# Shaping a nanobody interface against the Shiga toxin A subunit

The target is the Shiga toxin A subunit from Rouxiella aceris, or possibly one domain of it.

Target sequence: MKIMMILFLTGISFNSLAVKNSPCAVVGSADIDLMHAMRYDWGTNDDQDIIKSKTKITLIDNQPVSKLLAEQMAKKAIENLDYDDFEGMKNAFMEYNPRNLIVRYSFVNKEGKENILIGSSIVNDEECSVTFNGYITVKREF

Starting nanobody (VHH): DVQLQESGGGLVQAGGSLRLSCAASGSIDRFLIVGWWRQAPGKEREFVARIAKGRGTKLADSVKGRFTISIDSAENTLALQMNRLKPEDTAVYYCFAQRARGYWGQGTQVTVSS

Predicted complex (target, then binder):
Amino acid sequence: MKIMMILFLTGISFNSLAVKNSPCAVVGSADIDLMHAMRYDWGTNDDQDIIKSKTKITLIDNQPVSKLLAEQMAKKAIENLDYDDFEGMKNAFMEYNPRNLIVRYSFVNKEGKENILIGSSIVNDEECSVTFNGYITVKREF
Amino acid sequence: DVQLQESGGGLVQAGGSLRLSCAASGSIDRFLIVGWWRQAPGKEREFVARIAKGRGTKLADSVKGRFTISIDSAENTLALQMNRLKPEDTAVYYCFAQRARGYWGQGTQVTVSS
């Protein structure tokens, strides 16, 4: 029972489960990056007060990663790694059905206050968060 | 996702040796790059050594001839043999592994006393 409760497998609500595709595409990706942003970009610890079971997730867009986007990501990754195999890096960004997800998150804290953020992240079938492209703050109450 | 755990750090006198290891939760042969970076107090993280699939090894100029990087496939670990250590090698050493995403270990402290 506790394992099923802990794992209720990305299902925050029936509506969230109804829009899911792959667990890797939804769970454990942009929400981690968004909570990290609340902590480090905003300089707070308020992400710790989020009630994860009340988090609502809406998939806004899901686009395959194009060759040009993979090249763009590979160029950026290479300049940070002292590594010059551009083709190998590009291929790594193209493997395992990579896709760019745009996801709207509603986070609710213990006081019932709501933050709404839209995040952009790249995932693939092996890695649930390849690149976090950033976020838009739609609503902030905490 | 991948977890990396460094070990083998410690205090050593100048001229001494240490061997660092990095254990990976997944097969280390699946990564495009595996390597070591280090960060001294008040400085930016800097490259030390890496092995790239199909491209071989590369070492920073400051450690060439003193450090050796290797993979132990049987133990599924990445190793850094550090010889003739200098006080300027004092840093936290981080294991790094790259597929599409890059992964970092928590780091191990190496301190070289003069």

The site on the target combines hydrophobic residues, including L81, Y83, M89, F93 and V130, with the acidic D82, D84, D85, E95, E126 and E127. The nanobody meets it with all three binding loops, CDR1, CDR2 and CDR3. Numbering is sequential along each chain and follows no antibody scheme.

All structures and outcomes here are computed predictions, untested by experiment. Each trial makes a replacement in the current lead, which at first is the starting nanobody, and is judged against that lead.

## CDR3 and CDR2 along the hydrophobic surface

Trial 1 makes the replacement F96V in CDR3, where the phenylalanine rests against target L81. Predicted affinity is about the same, and the lead is unchanged. Valine makes no lasting contact with the target, which suggests that the ring contributes little.

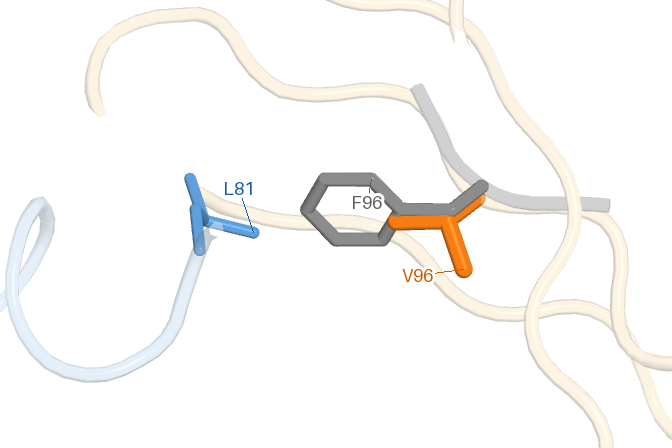
F96V beside target L81, with the old side chain in gray, the new one in orange and target residues in blue. These views use one predicted model apiece and draw its polar contacts as dashes; only those that persist from model to model count as bonds in the text.

Trial 2 tests Q98R at another CDR3 residue that touches target L81. The predicted effect is neutral, so glutamine stays. Arginine keeps that contact and also reaches target M89, probably because its long, flexible stem can lie along hydrophobic side chains.

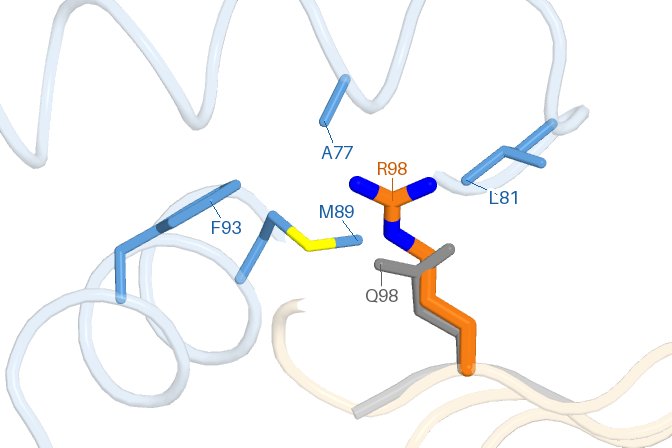
Q98R with target A77, L81, M89 and F93.

Trial 3, F96L, exchanges the ring beside target L81 for leucine. The design is predicted to bind about as well, and the lead stands. Leucine only grazes L81, so this result, like the one for valine, suggests that close packing here is dispensable.

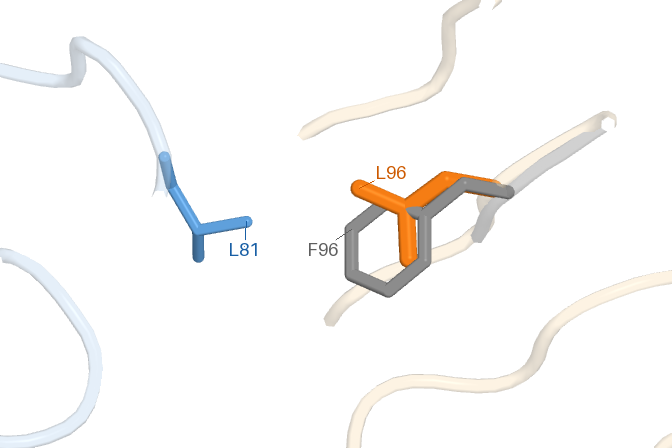
F96L beside target L81.

Trial 4 moves to CDR2 with A52V, where alanine sits against target Y83. The replacement is predicted to destabilize the complex and is dropped. Valine holds no consistent contact with the target. It branches right next to the backbone, a shape that may fit poorly against the tyrosine.

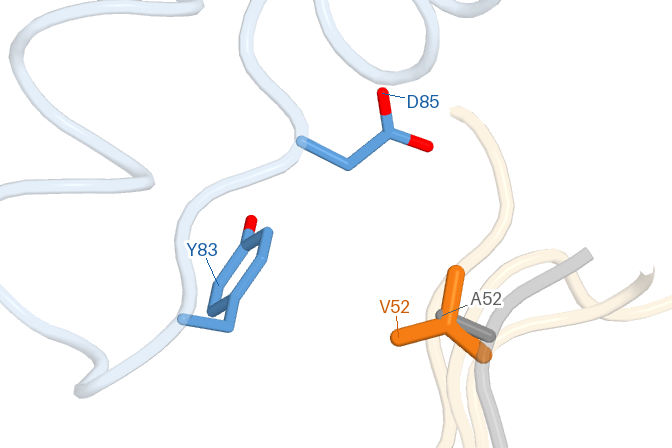
A52V with target Y83 and D85.

Trial 5, Q98F, puts an aromatic ring in place of the glutamine touching target L81. Predicted affinity is lower, and glutamine remains. The model cannot place this nanobody reliably, so there are no contacts to explain the result.

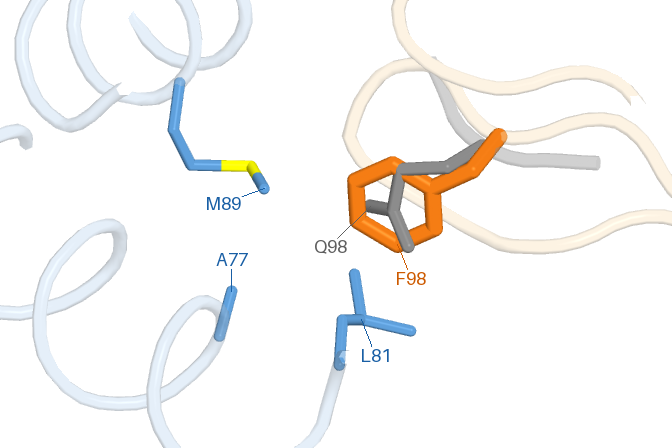
Q98F with target A77, L81 and M89.

Trial 6 tries a larger ring at the same spot beside target L81, Q98W. This design is predicted to bind worse and is set aside. Tryptophan touches target A77, L81, M89 and F93, but binder A100 loses target V130, and binder R101 loses its backbone hydrogen bond to target E127. The rigid ring seems to gain its own contacts by displacing the rest of CDR3.

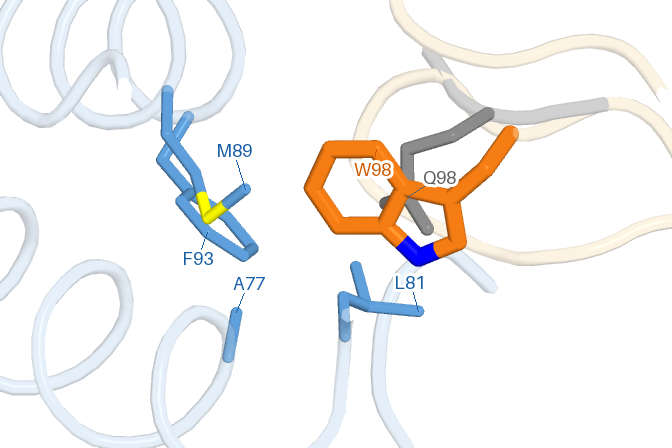
Q98W with target A77, L81, M89 and F93.

Trial 7 makes A100P in CDR3, where alanine nestles against target F93 and V130. The predicted effect is negative, so alanine stays. Proline keeps these contacts and adds target A92, but its neighbors rearrange. Binder Q98 leaves target L81 for a hydrogen bond to the backbone of A77. Binder R101 trades its backbone-mediated bonds with target E127 and S129 for a salt bridge with D33 and a different bond to S129. Proline's constrained backbone may force a less suitable loop shape.

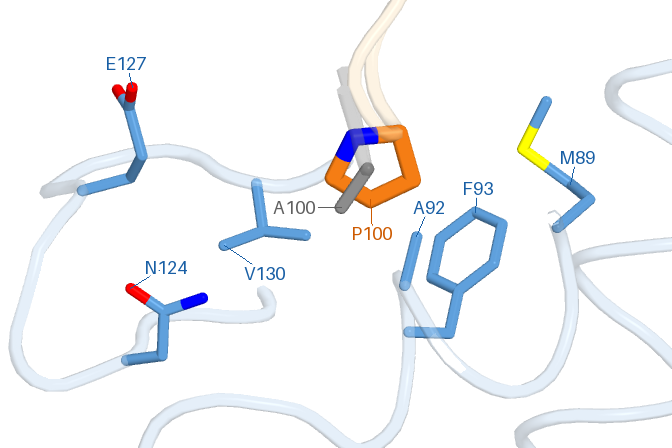
A100P with target M89, A92, F93, N124, E127 and V130.

Trial 8, A52N, gives a polar side chain to the CDR2 position against target Y83. Predicted affinity is essentially unchanged, and the replacement is not adopted. Asparagine retains the Y83 contact, while binder R50 gains a hydrogen bond to the backbone of target L81 and binder A100 reaches target A92. Since asparagine fits, valine's difficulty is more plausibly shape than size.

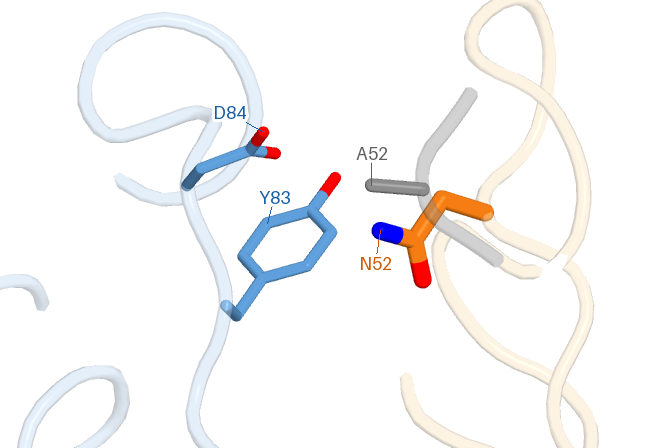
A52N with target Y83 and D84.

## The binding loops and the acidic residues around the site

Trial 9 tests L32K in CDR1, where leucine lies against target Y83, G88 and M89. By the model, binding is about equally likely, and leucine stays. Lysine instead touches target A92 and forms a salt bridge with E95. Elsewhere, binder R50 pairs with target D84, the backbone of binder A100 bonds to target E127, and binder Q98 leaves target L81. The polar gains may simply offset the lost packing.

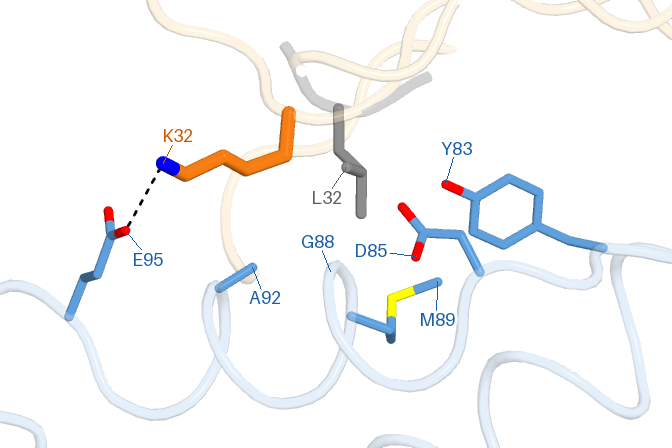
L32K with target Y83, D85, G88, M89, A92 and E95.

Trial 10 makes R101W in CDR3. The arginine hydrogen-bonds through its own backbone to target E127, bonds to the backbone of S129 and leans on V130. Predicted affinity is far lower, and the replacement is rejected. No dependable binding arrangement emerges, so the cause is uncertain, though a broad, rigid ring may be hard to accommodate here.

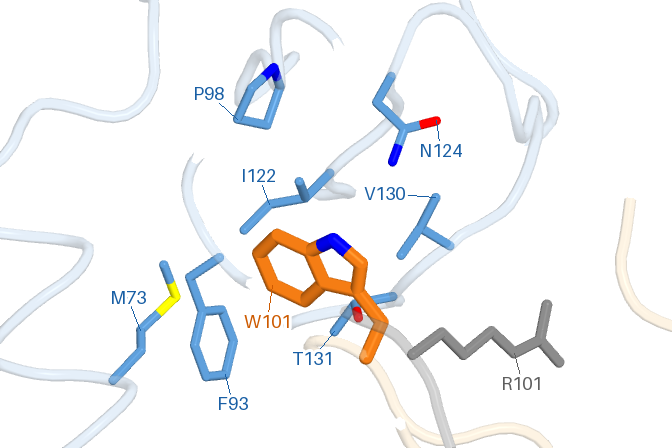
R101W with target M73, F93, P98, I122, N124, V130 and T131.

Trial 11, Y103F, removes the hydroxyl from a CDR3 tyrosine that hydrogen-bonds to target E127. This is predicted to destabilize the complex, so tyrosine is kept. Phenylalanine has no persistent target contact. As with A100P, binder Q98 leaves target L81, and binder R101 gives up its backbone-mediated bonds for other links to target D33 and S129. The hydroxyl appears to help hold the loop in place.

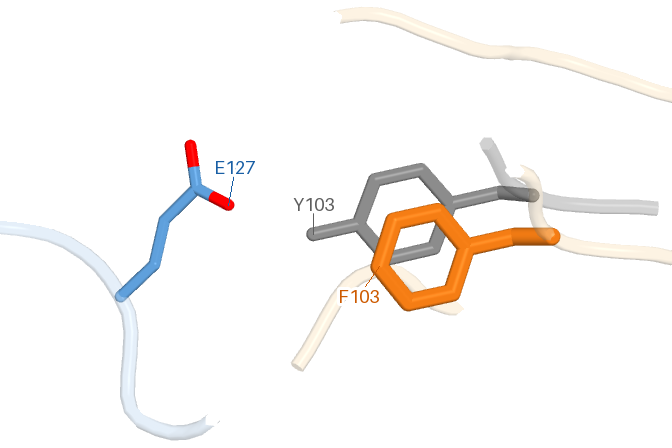
Y103F beside target E127.

Trial 12 tests R55K in CDR2, where arginine lies against target D85 and forms a salt bridge with it. The predicted effect is neutral, leaving the lead as it is. Lysine still touches D85 without the salt bridge, and binder L32 gains contact with target A92. That particular charge pair seems not to be essential.

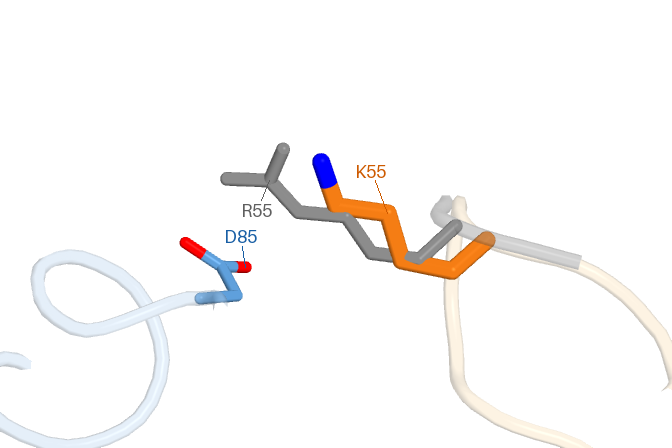
R55K beside target D85.

Trial 13, Q98G, removes the CDR3 side chain that meets target L81. The design is less likely to bind, by the model, and is discarded. Glycine loses touch with the target, binder A100 moves from target V130 to A92, and binder R101 loses its backbone bond to target E127. Across the variants tried, position 98 seems to need a long, flexible side chain that supports the loop without crowding it.

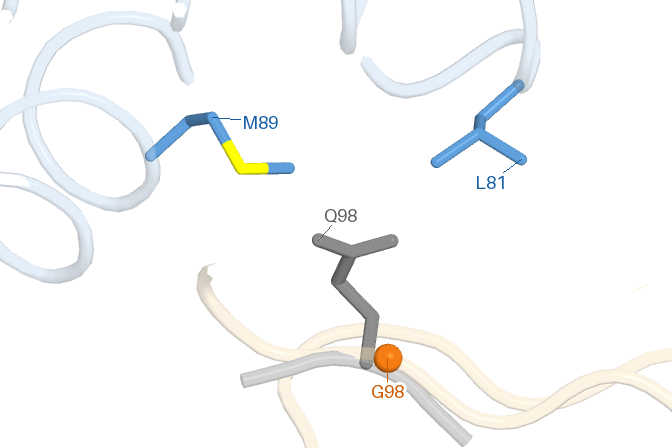
Q98G with target L81 and M89.

Trial 14, Y103S, swaps the tyrosine bonded to target E127 for a much shorter hydroxyl-bearing residue. Predicted affinity is lower, and tyrosine stays. The model finds no trustworthy placement for this variant. Together with Y103F, the result suggests that both the hydroxyl and the reach provided by the ring matter.

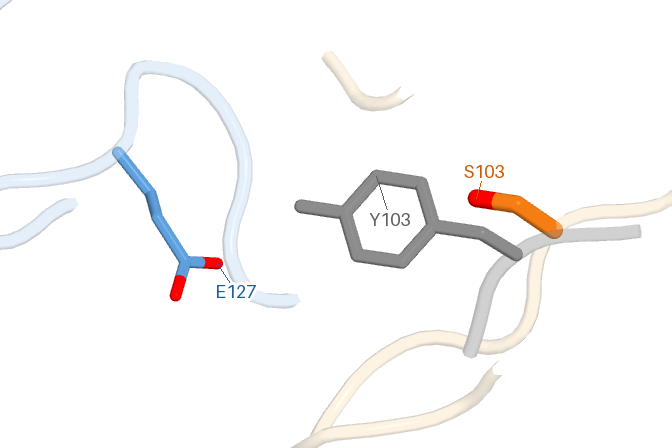
Y103S beside target E127.

Trial 15 makes L32Q, replacing the CDR1 leucine that contacts target Y83, G88 and M89. The design is predicted to bind about as well and is not carried forward. The nanobody shifts on the target, with glutamine against G88 and A92. Binder K58 loses its salt bridge with target D82, and binder Q98 leaves target L81. The contacts do not explain why these losses are tolerated.

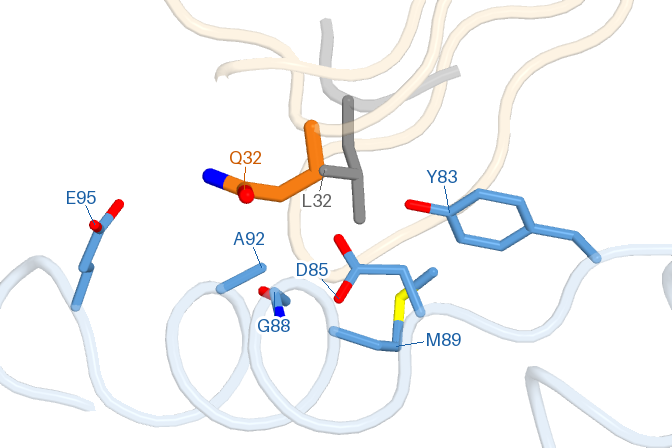
L32Q with target Y83, D85, G88, M89, A92 and E95.

Trial 16, R101K, conserves the positive charge at the CDR3 position that engages target E127, S129 and V130. Predicted affinity is similar, so the lead stands. Lysine keeps the S129 and V130 contacts but lacks the backbone bond to E127, while binder A100 adds target A92. One flexible side chain can apparently substitute for another here.

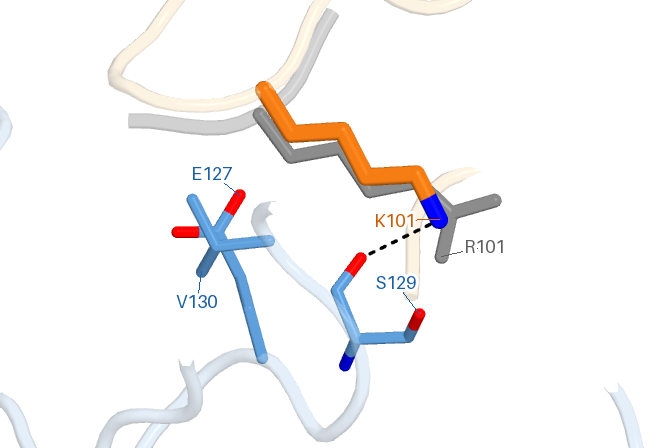
R101K with target E127, S129 and V130.

Trial 17, R101G, removes the side chain from that same arginine next to target E127, S129 and V130. The replacement is predicted to stabilize the complex, and this design becomes the current lead. Glycine retains only the backbone hydrogen bond to E127, so its contacts alone do not explain the gain. With tryptophan strongly disfavored and lysine neutral, a plausible reading is that less bulk and a freer backbone let CDR3 settle more comfortably.

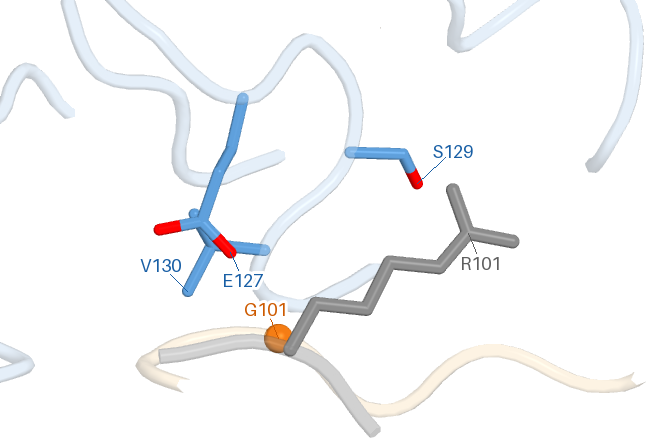
R101G with target E127, S129 and V130.

Trial 18 adds G54R to the lead carrying R101G, at a CDR2 glycine with no regular target contact. Predicted affinity is higher, and the replacement is kept. The new arginine forms a salt bridge with target D85, and binder R55 now lies against target D84. Binder K58 and Q98 lose the packing they have in the previous lead against target D82 and M89, respectively. The gain probably comes from offering another positive charge to this acidic loop.

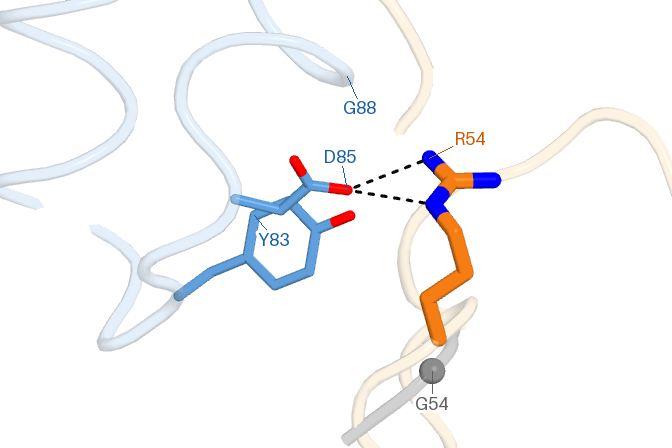
G54R with target Y83, D85 and G88.

## The interface as a whole

The best design overall is G54R+R101G. It is predicted to bind far better than the starting nanobody, although confidence in its modelled interface is moderate.

Final sequence: DVQLQESGGGLVQAGGSLRLSCAASGSIDRFLIVGWWRQAPGKEREFVARIAKRRGTKLADSVKGRFTISIDSAENTLALQMNRLKPEDTAVYYCFAQRAGGYWGQGTQVTVSS

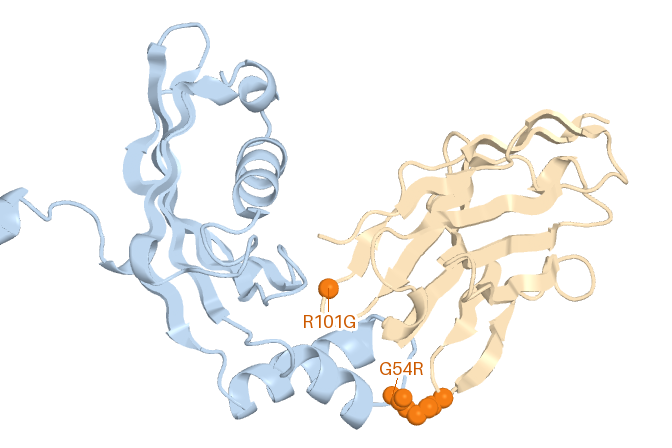
The whole final complex, with the target in pale blue, the nanobody in pale orange and the replacements G54R and R101G as orange spheres.

The predictions favor a binder that meets this target's acidic residues with positive side chains. In the final complex, binder R54, R55 and K58 pair with target D85, D84 and D82, respectively, while binder R30 pairs with target E126 and binder R99 with target E95 and E127. Added charge is not always rewarded, as L32K and Q98R show. Binder L32, I33 and A52 cover target Y83, and positions 32, 55 and 96 tolerate the alternatives tried.

In CDR3, the predictions favor a long, flexible side chain at 98, alanine at 100 against target F93 and V130, and glycine at 101 and tyrosine at 103 hydrogen-bonded to target E127. They disfavor valine at 52, aromatic rings or glycine at 98, proline at 100, loss of either the hydroxyl or the ring at 103, and above all tryptophan at 101. Extra hydrophobic contact appears to be a poor trade when it disturbs how this loop sits.